Reshaping a minibinder against a bacterial ABC transporter domain

The surface this binder covers is a largely hydrophobic patch of helices and loops, edged with charged residues, on a bacterial ABC transporter domain-containing protein. The 65-residue binder lays its first and third helices across it.

Target sequence: MPPLLRVEKVTKSFDGFVAVKDFDITVEPGQMACIIGPNGAGKSTTFNLITGHLKPTSGRVFFHDREITGMAPHDVCQMGMGRSFQRTNIFPRLTVFENVQVAVLSHAKQTLNFFTPAKRLLQEETYSLLEDVGLADEAQSVSGTLSYGFQKQLELGIALASDPELLLLDEPTAGMSPQETTNAIDLIGQIARDRGLTLLFTEHDMDVVFSIAEKITVLHQGQVLAVGLPDEVRRNPEVQRVYLGETE

Starting binder: MFDIFEDIKELYEVFMTNGDKKEQIEFLRKIIKKLEEIKKSGKFTEDHKFFLKILKKLLDDLENR

Here is the predicted structure of the unmutated complex.
Amino acid sequence: MPPLLRVEKVTKSFDGFVAVKDFDITVEPGQMACIIGPNGAGKSTTFNLITGHLKPTSGRVFFHDREITGMAPHDVCQMGMGRSFQRTNIFPRLTVFENVQVAVLSHAKQTLNFFTPAKRLLQEETYSLLEDVGLADEAQSVSGTLSYGFQKQLELGIALASDPELLLLDEPTAGMSPQETTNAIDLIGQIARDRGLTLLFTEHDMDVVFSIAEKITVLHQGQVLAVGLPDEVRRNPEVQRVYLGETE
Amino acid sequence: MFDIFEDIKELYEVFMTNGDKKEQIEFLRKIIKKLEEIKKSGKFTEDHKFFLKILKKLLDDLENR
Repeated sequence: MPPLLRVEKVTKSFDGFVAVKDFDITVEPGQMACIIGPNGAGKSTTFNLITGHLKPTSGRVFFHDREITGMAPHDVCQMGMGRSFQRTNIFPRLTVFENVQVAVLSHAKQTLNFFTPAKRLLQEETYSLLEDVGLADEAQSVSGTLSYGFQKQLELGIALASDPELLLLDEPTAGMSPQETTNAIDLIGQIARDRGLTLLFTEHDMDVVFSIAEKITVLHQGQVLAVGLPDEVRRNPEVQRVYLGETE
Repeated sequence: MFDIFEDIKELYEVFMTNGDKKEQIEFLRKIIKKLEEIKKSGKFTEDHKFFLKILKKLLDDLENR
């Protein structure tokens, strides 16, 4: 069975600076894959290259065994690849429900039916998403008043509104306390299993992803340093020296 | 509803992947203007009313940030 996502030797240069070099990754359907590495390793750049927000200098990207290299982000999203951005625009004066409802509205593929008003259909889908991300009790809260942790849950709900097959999460636990991190990782894992969702996410710290990741790709200075199961990556001497034994 | 459907589908791109506030405001004003024209024409449905309410709230939020 072909991988859901396949990235082949993707390179990105900016005026002679090679930000990502010969990047390879595959993600299988239903897999929870992670890219880890220090800040500046190229993690966000790889996501931009995959989603079409940056065009690669060389190399190819495939989704559903179809080449999407340099395809516009809108078209990539319509194929079933969703993404949570580090700076997802939340409307702070709208309620939690209204924020997710806007996202659901934007991705409605069958909005109008002759006998059921769009309002009713969108409300049901919106409420279901809020339940999935643990915000049902906060539905009528003004989004700007949410705790940081709840705002991150809201951002996840917004990303899920496109009903993605593959969801890219860019450092989803950034800025969280240890308890919030644990809760967020557990929630993400539960959503992925319940929906049969394929995940590719970035994180800085191996310990954050160890319990959920089924495959880890380690980036260092724009290049793949290691790929493997969490235990294999943790024990890799090059990873230990560069990342796990010396970084903090 | 069908008459603004493509504009509504573009909403996510404008707000979730485009950070330009001026562009977002211009986009919202365009859709709101279309809905107000439909209202004058007598073809205004409950779905149009629902979307107009949401879009006006979004515009207000952006203009008062």

All structures and binding outcomes here are predicted from modeled complexes, not measured. Each mutant is built on and compared with the baseline, the best design up to that point.

Swapping in K57L is predicted to leave the binder weaker. Lys57, on helix 3, lies against target Leu94 and forms a salt bridge with target Glu98. Leucine cannot pair with that charge, a plausible cost, although the mutant has no reliable pose to check.

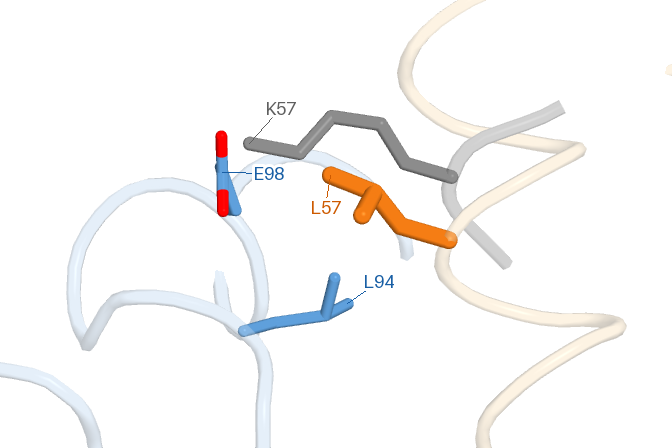
K57L beside target Leu94 and Glu98, with the old side chain gray, the new one orange and target residues blue. The close-ups each come from a single predicted structure, whose polar contacts are dashed; the text follows the consensus of the predictions, so the two can differ.

Relative to the baseline, F51H/K57R/R65A makes for poorer predicted binding. Arginine keeps the charge at 57, but histidine adds polarity where Phe51 meets target Leu105, and alanine trims Arg65, which hydrogen-bonds to the backbone of target Ile90. The pose is uncertain, and no single change can be blamed.

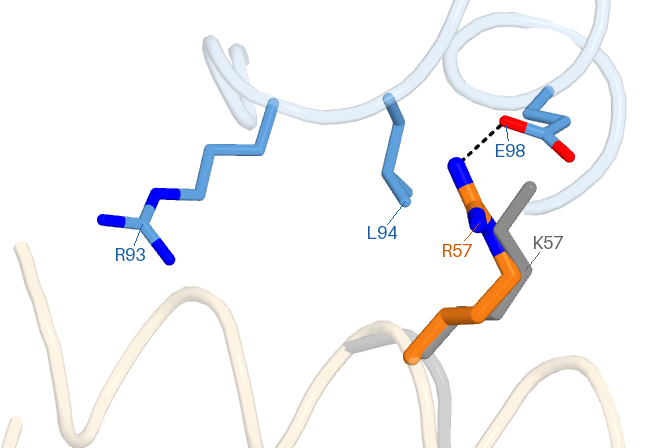
K57R near target Arg93, Leu94 and Glu98.

By the model's reckoning, I54K/R65K binds far more weakly. Ile54, on helix 3, grazes target Gln101 and Val102, so lysine may force a charge into greasy surroundings. Lys65 may also miss arginine's backbone bond. Without a dependable pose, both remain guesses.

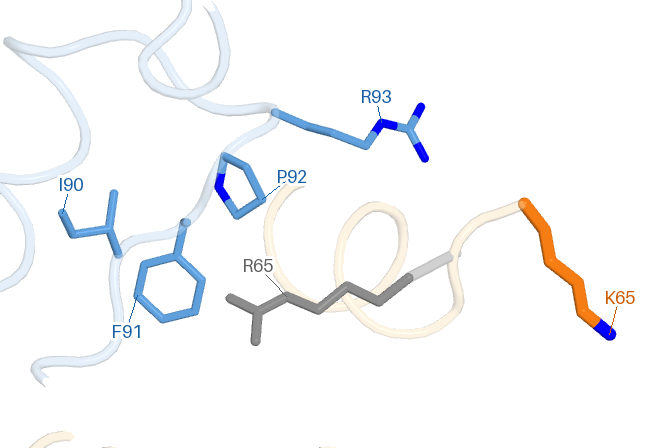
R65K, overlaid on the earlier design's pose, near target Ile90, Phe91, Pro92 and Arg93.

K9Q/F50M/L58Q is expected to render the binder much less potent, again with no trustworthy pose. Lys9 only brushes the target, whereas Phe50 rests on target Gln101, Lys119 and Leu122, and Leu58 on target Phe91, Leu94 and Val102. Disturbing those two helix 3 residues seems the likelier cause.

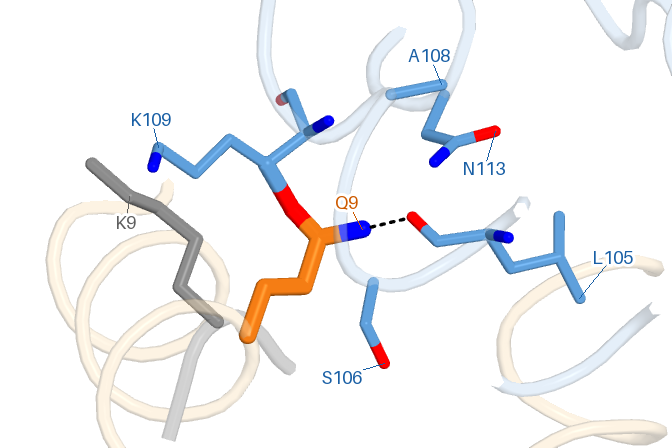
K9Q near target Ser106 and Ala108.

For F5L/K39R, the affinity prediction comes back essentially flat. Phe5, on helix 1, skims target Ala108 and Thr111, and leucine skims target Leu112 instead. Position 39, on helix 2, makes no lasting contact either way, so little seems to be at stake.

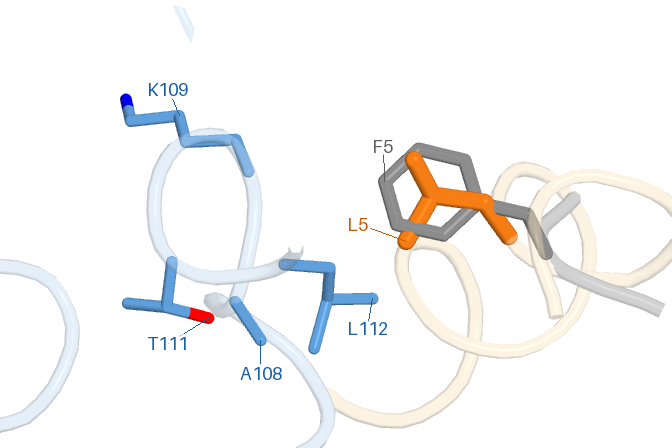
F5L near target Ala108, Thr111 and Leu112.

The F51M mutant will presumably bind on par with the baseline, going by the prediction. Methionine takes over phenylalanine's contact with target Leu105, suggesting that this spot needs no aromatic ring. The starting design remains the baseline.

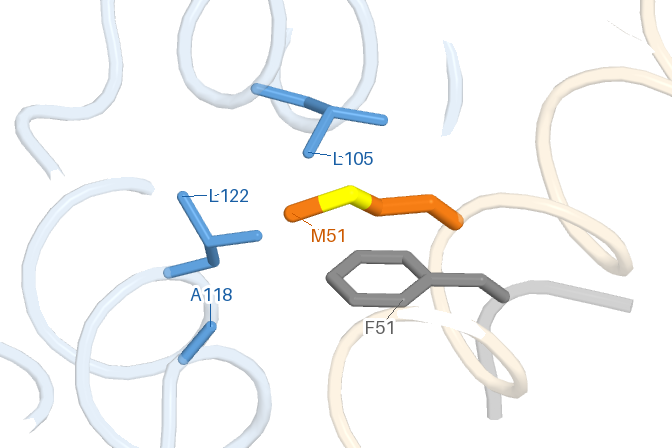
F51M near target Leu105, Ala118 and Leu122.

Introducing I8V/Y12H/E13F on helix 1 gives a stronger predicted binder, and all three changes carry forward. Val8 keeps the contact with target Leu105. Tyr12 lay against target Cys77 and His107, while His12 keeps His107 and hydrogen-bonds to target His74. Phe13 gives up glutamate's bonds to His74 and finds no stable partner. Binder Val14 also gains a backbone hydrogen bond to target Asn89, so the benefit may come from the helix settling differently.

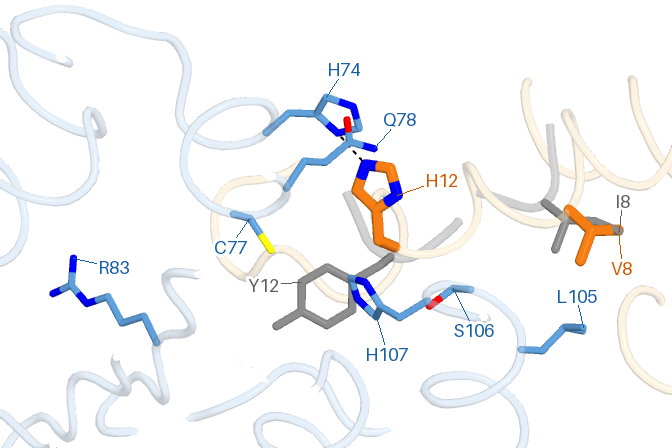
Y12H and I8V near target His74, Cys77, Leu105 and His107.

Against this baseline, D61G lowers predicted binding. Asp61, on helix 3, sits against target Phe91, Arg93 and Leu94 and hydrogen-bonds to the Arg93 backbone. Glycine hardly reaches Arg93, and binder Arg65 loses its bond to target Ile90. Removing the side chain probably loosens this end of the interface, and glycine also tends to destabilize helices.

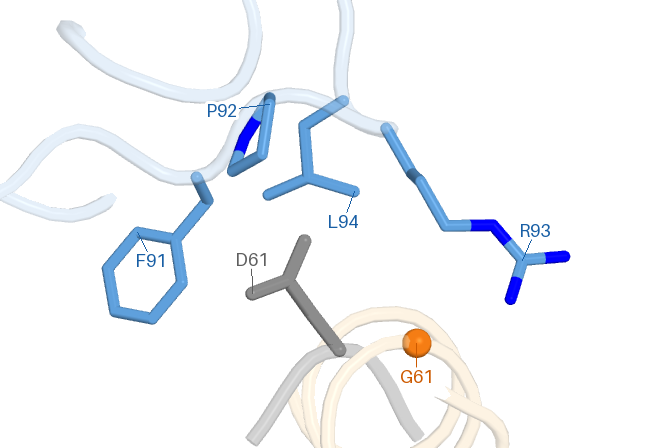
D61G beside target Phe91, Arg93 and Leu94.

The model rates E10K/D47N a stronger binder, making it the new baseline. Neither residue at position 10 holds a target contact. On helix 3, Asp47 bonds to the backbone of target Ala118, and Asn47 extends this to target Asn113 and Thr116. An amide can both donate and accept hydrogen bonds, which suits exposed backbone, though the charge reversal at 10 may contribute too.

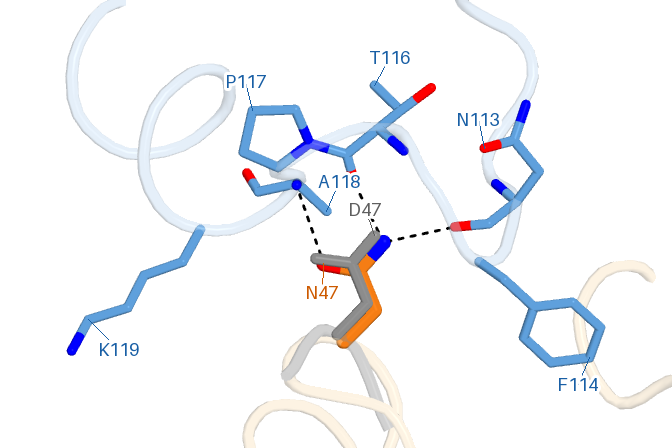
D47N near target Asn113, Thr116 and Ala118.

I54W may make the binder less potent, according to the prediction. Isoleucine now contacts target Glu98 and Val102, while tryptophan contacts Val102 and Leu105. Meanwhile helix 1 loses its bonds from His12 to target His74 and from Val14 to target Asn89. The bulky ring perhaps nudges the binder out of position.

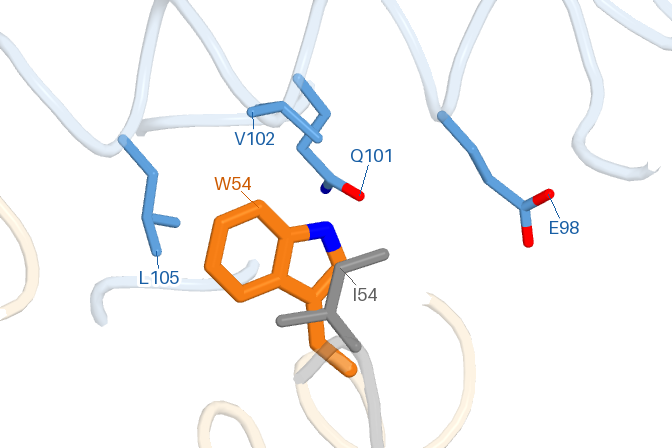
I54W among target Glu98, Val102 and Leu105.

With F5Y/F51Y, computed affinity stays about level, and the baseline stands. Tyr5 keeps target Leu112 but drops Asn113, and Tyr51 matches phenylalanine's contacts with target Leu105, Leu112 and Ala118. Helix 1 gains hydrogen bonds to target Ser106, with no evident net benefit.

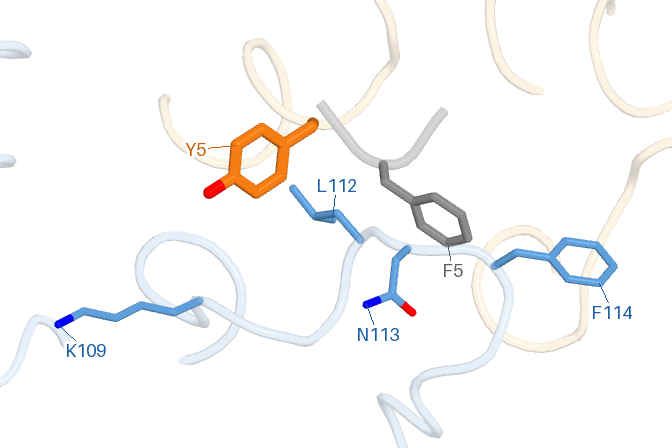
F5Y near target Leu112 and Asn113.

The K9A/L11S mutant is expected to show weaker binding. Position 9 touches the target only lightly before and after. Leu11, however, packs against target Leu105 and Ser106, and serine merely grazes Ser106. That lost hydrophobic cover is the likely cost, along with binder His12 letting go of target His74 and His107.

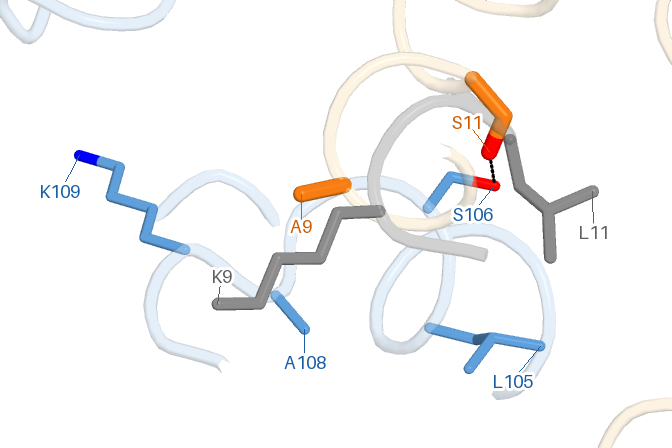
K9A and L11S near target Leu105, Ser106 and Lys109.

Putting in H12F leaves a weaker binder in the prediction. His12 bonds to target His74 and rests against His107, whereas phenylalanine turns to target Val102, Leu105 and Ser106. Binder Val8 and Val14 lose contacts as well. A ring that can hydrogen-bond apparently suits this histidine-lined site better than a purely greasy one.

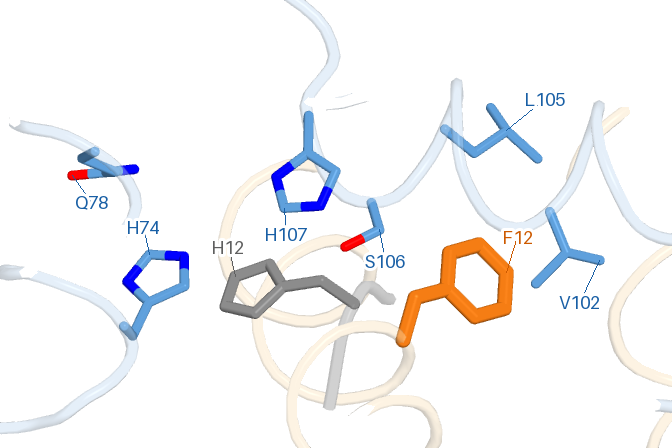
H12F near target His74, Val102, Leu105, Ser106 and His107.

Compared with the baseline, K9E/F15L improves predicted binding, and both helix 1 changes are kept. Lys9 only grazed target Ser106, while Glu9 makes a backbone hydrogen bond with it. Phe15 contacted target Phe91, Val102, Ala103 and Ile158. Leucine keeps just Phe91 and adds a backbone bond to target Asn89. Binder His12 switches its hydrogen bond from target His74 to His107 and reaches Ala103. The smaller side chain may let the helix reseat, but neither change is tested alone.

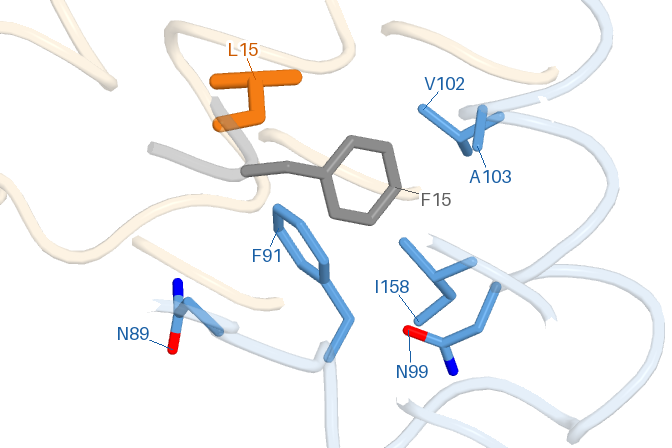
F15L near target Asn89, Phe91, Val102, Ala103 and Ile158.

As modeled, F51I binds more strongly and becomes the baseline. Isoleucine retains target Leu105 and Leu112 and gives up Ala118, while binder Ile54 gains target Gln101. Since methionine, and tyrosine alongside F5Y, made little difference here, a compact branched shape may simply fit better. The contacts alone do not explain the gain.

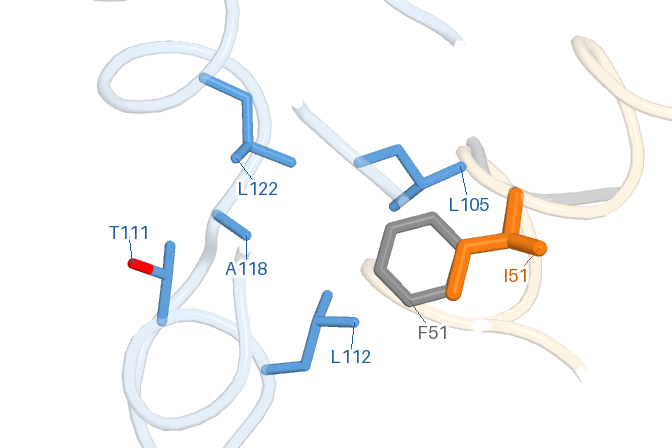
F51I near target Leu105, Leu112 and Ala118.

K10M/M16A is predicted to reduce potency. Lys10 just brushes target Ser106, and Met10 picks up target His74. Met16, at the end of helix 1, reaches target Phe91, Asn99, Val102 and Ile158, while alanine keeps only the backbone bond to target Asn89. Emptying that mostly hydrophobic hollow probably outweighs the new contact.

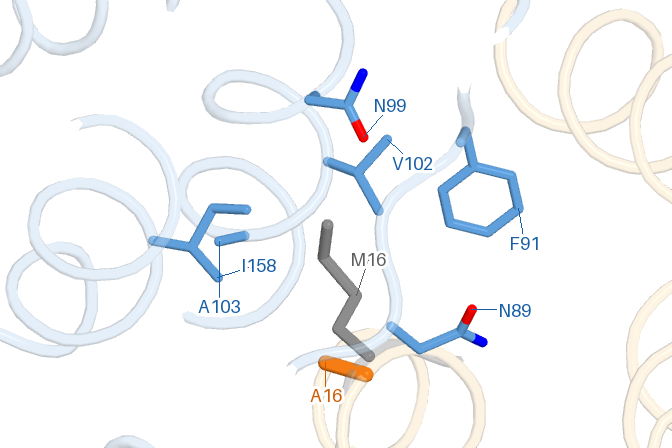
M16A near target Asn89, Phe91, Asn99, Val102 and Ile158.

The best design overall carries I8V/K9E/E10K/Y12H/E13F/F15L/D47N/F51I. Its modeled interface is confident, and it is predicted to bind far better than the start.

Final binder: MFDIFEDVEKLHFVLMTNGDKKEQIEFLRKIIKKLEEIKKSGKFTENHKFILKILKKLLDDLENR

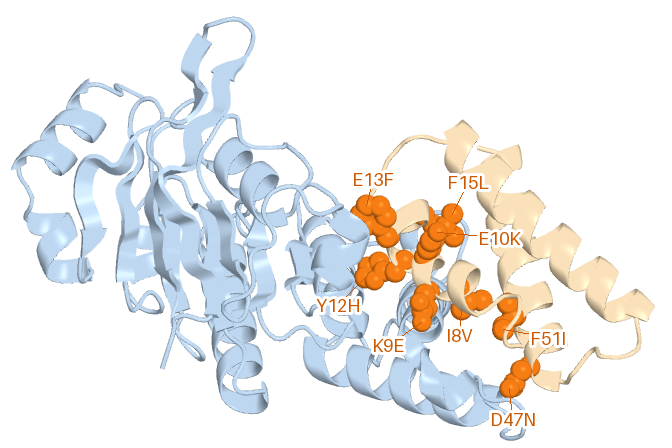
The final complex, with the target pale blue, the binder pale orange and side chains that differ from the start as orange spheres.

The predictions favor hydrophobic cover over target Phe91, Val102 and Leu105, supplied by binder Val8, Leu11, Leu15, Met16, Ile51, Ile54 and Leu58, with Phe50 reaching target Leu122. Size matters, with isoleucine preferred to aromatic rings at both 51 and 54. Around that core, they favor polar partners: binder His12 near target His107, Asn47 and Asp61 against exposed target backbone, Lys57 opposite target Glu98, and probably Arg65 at target Ile90. They disfavor glycine at 61, phenylalanine at 12 and leucine at 57. On the weaker evidence of combined changes, also avoid shrinking 11 or 16, or placing polar side chains at 54 or 58.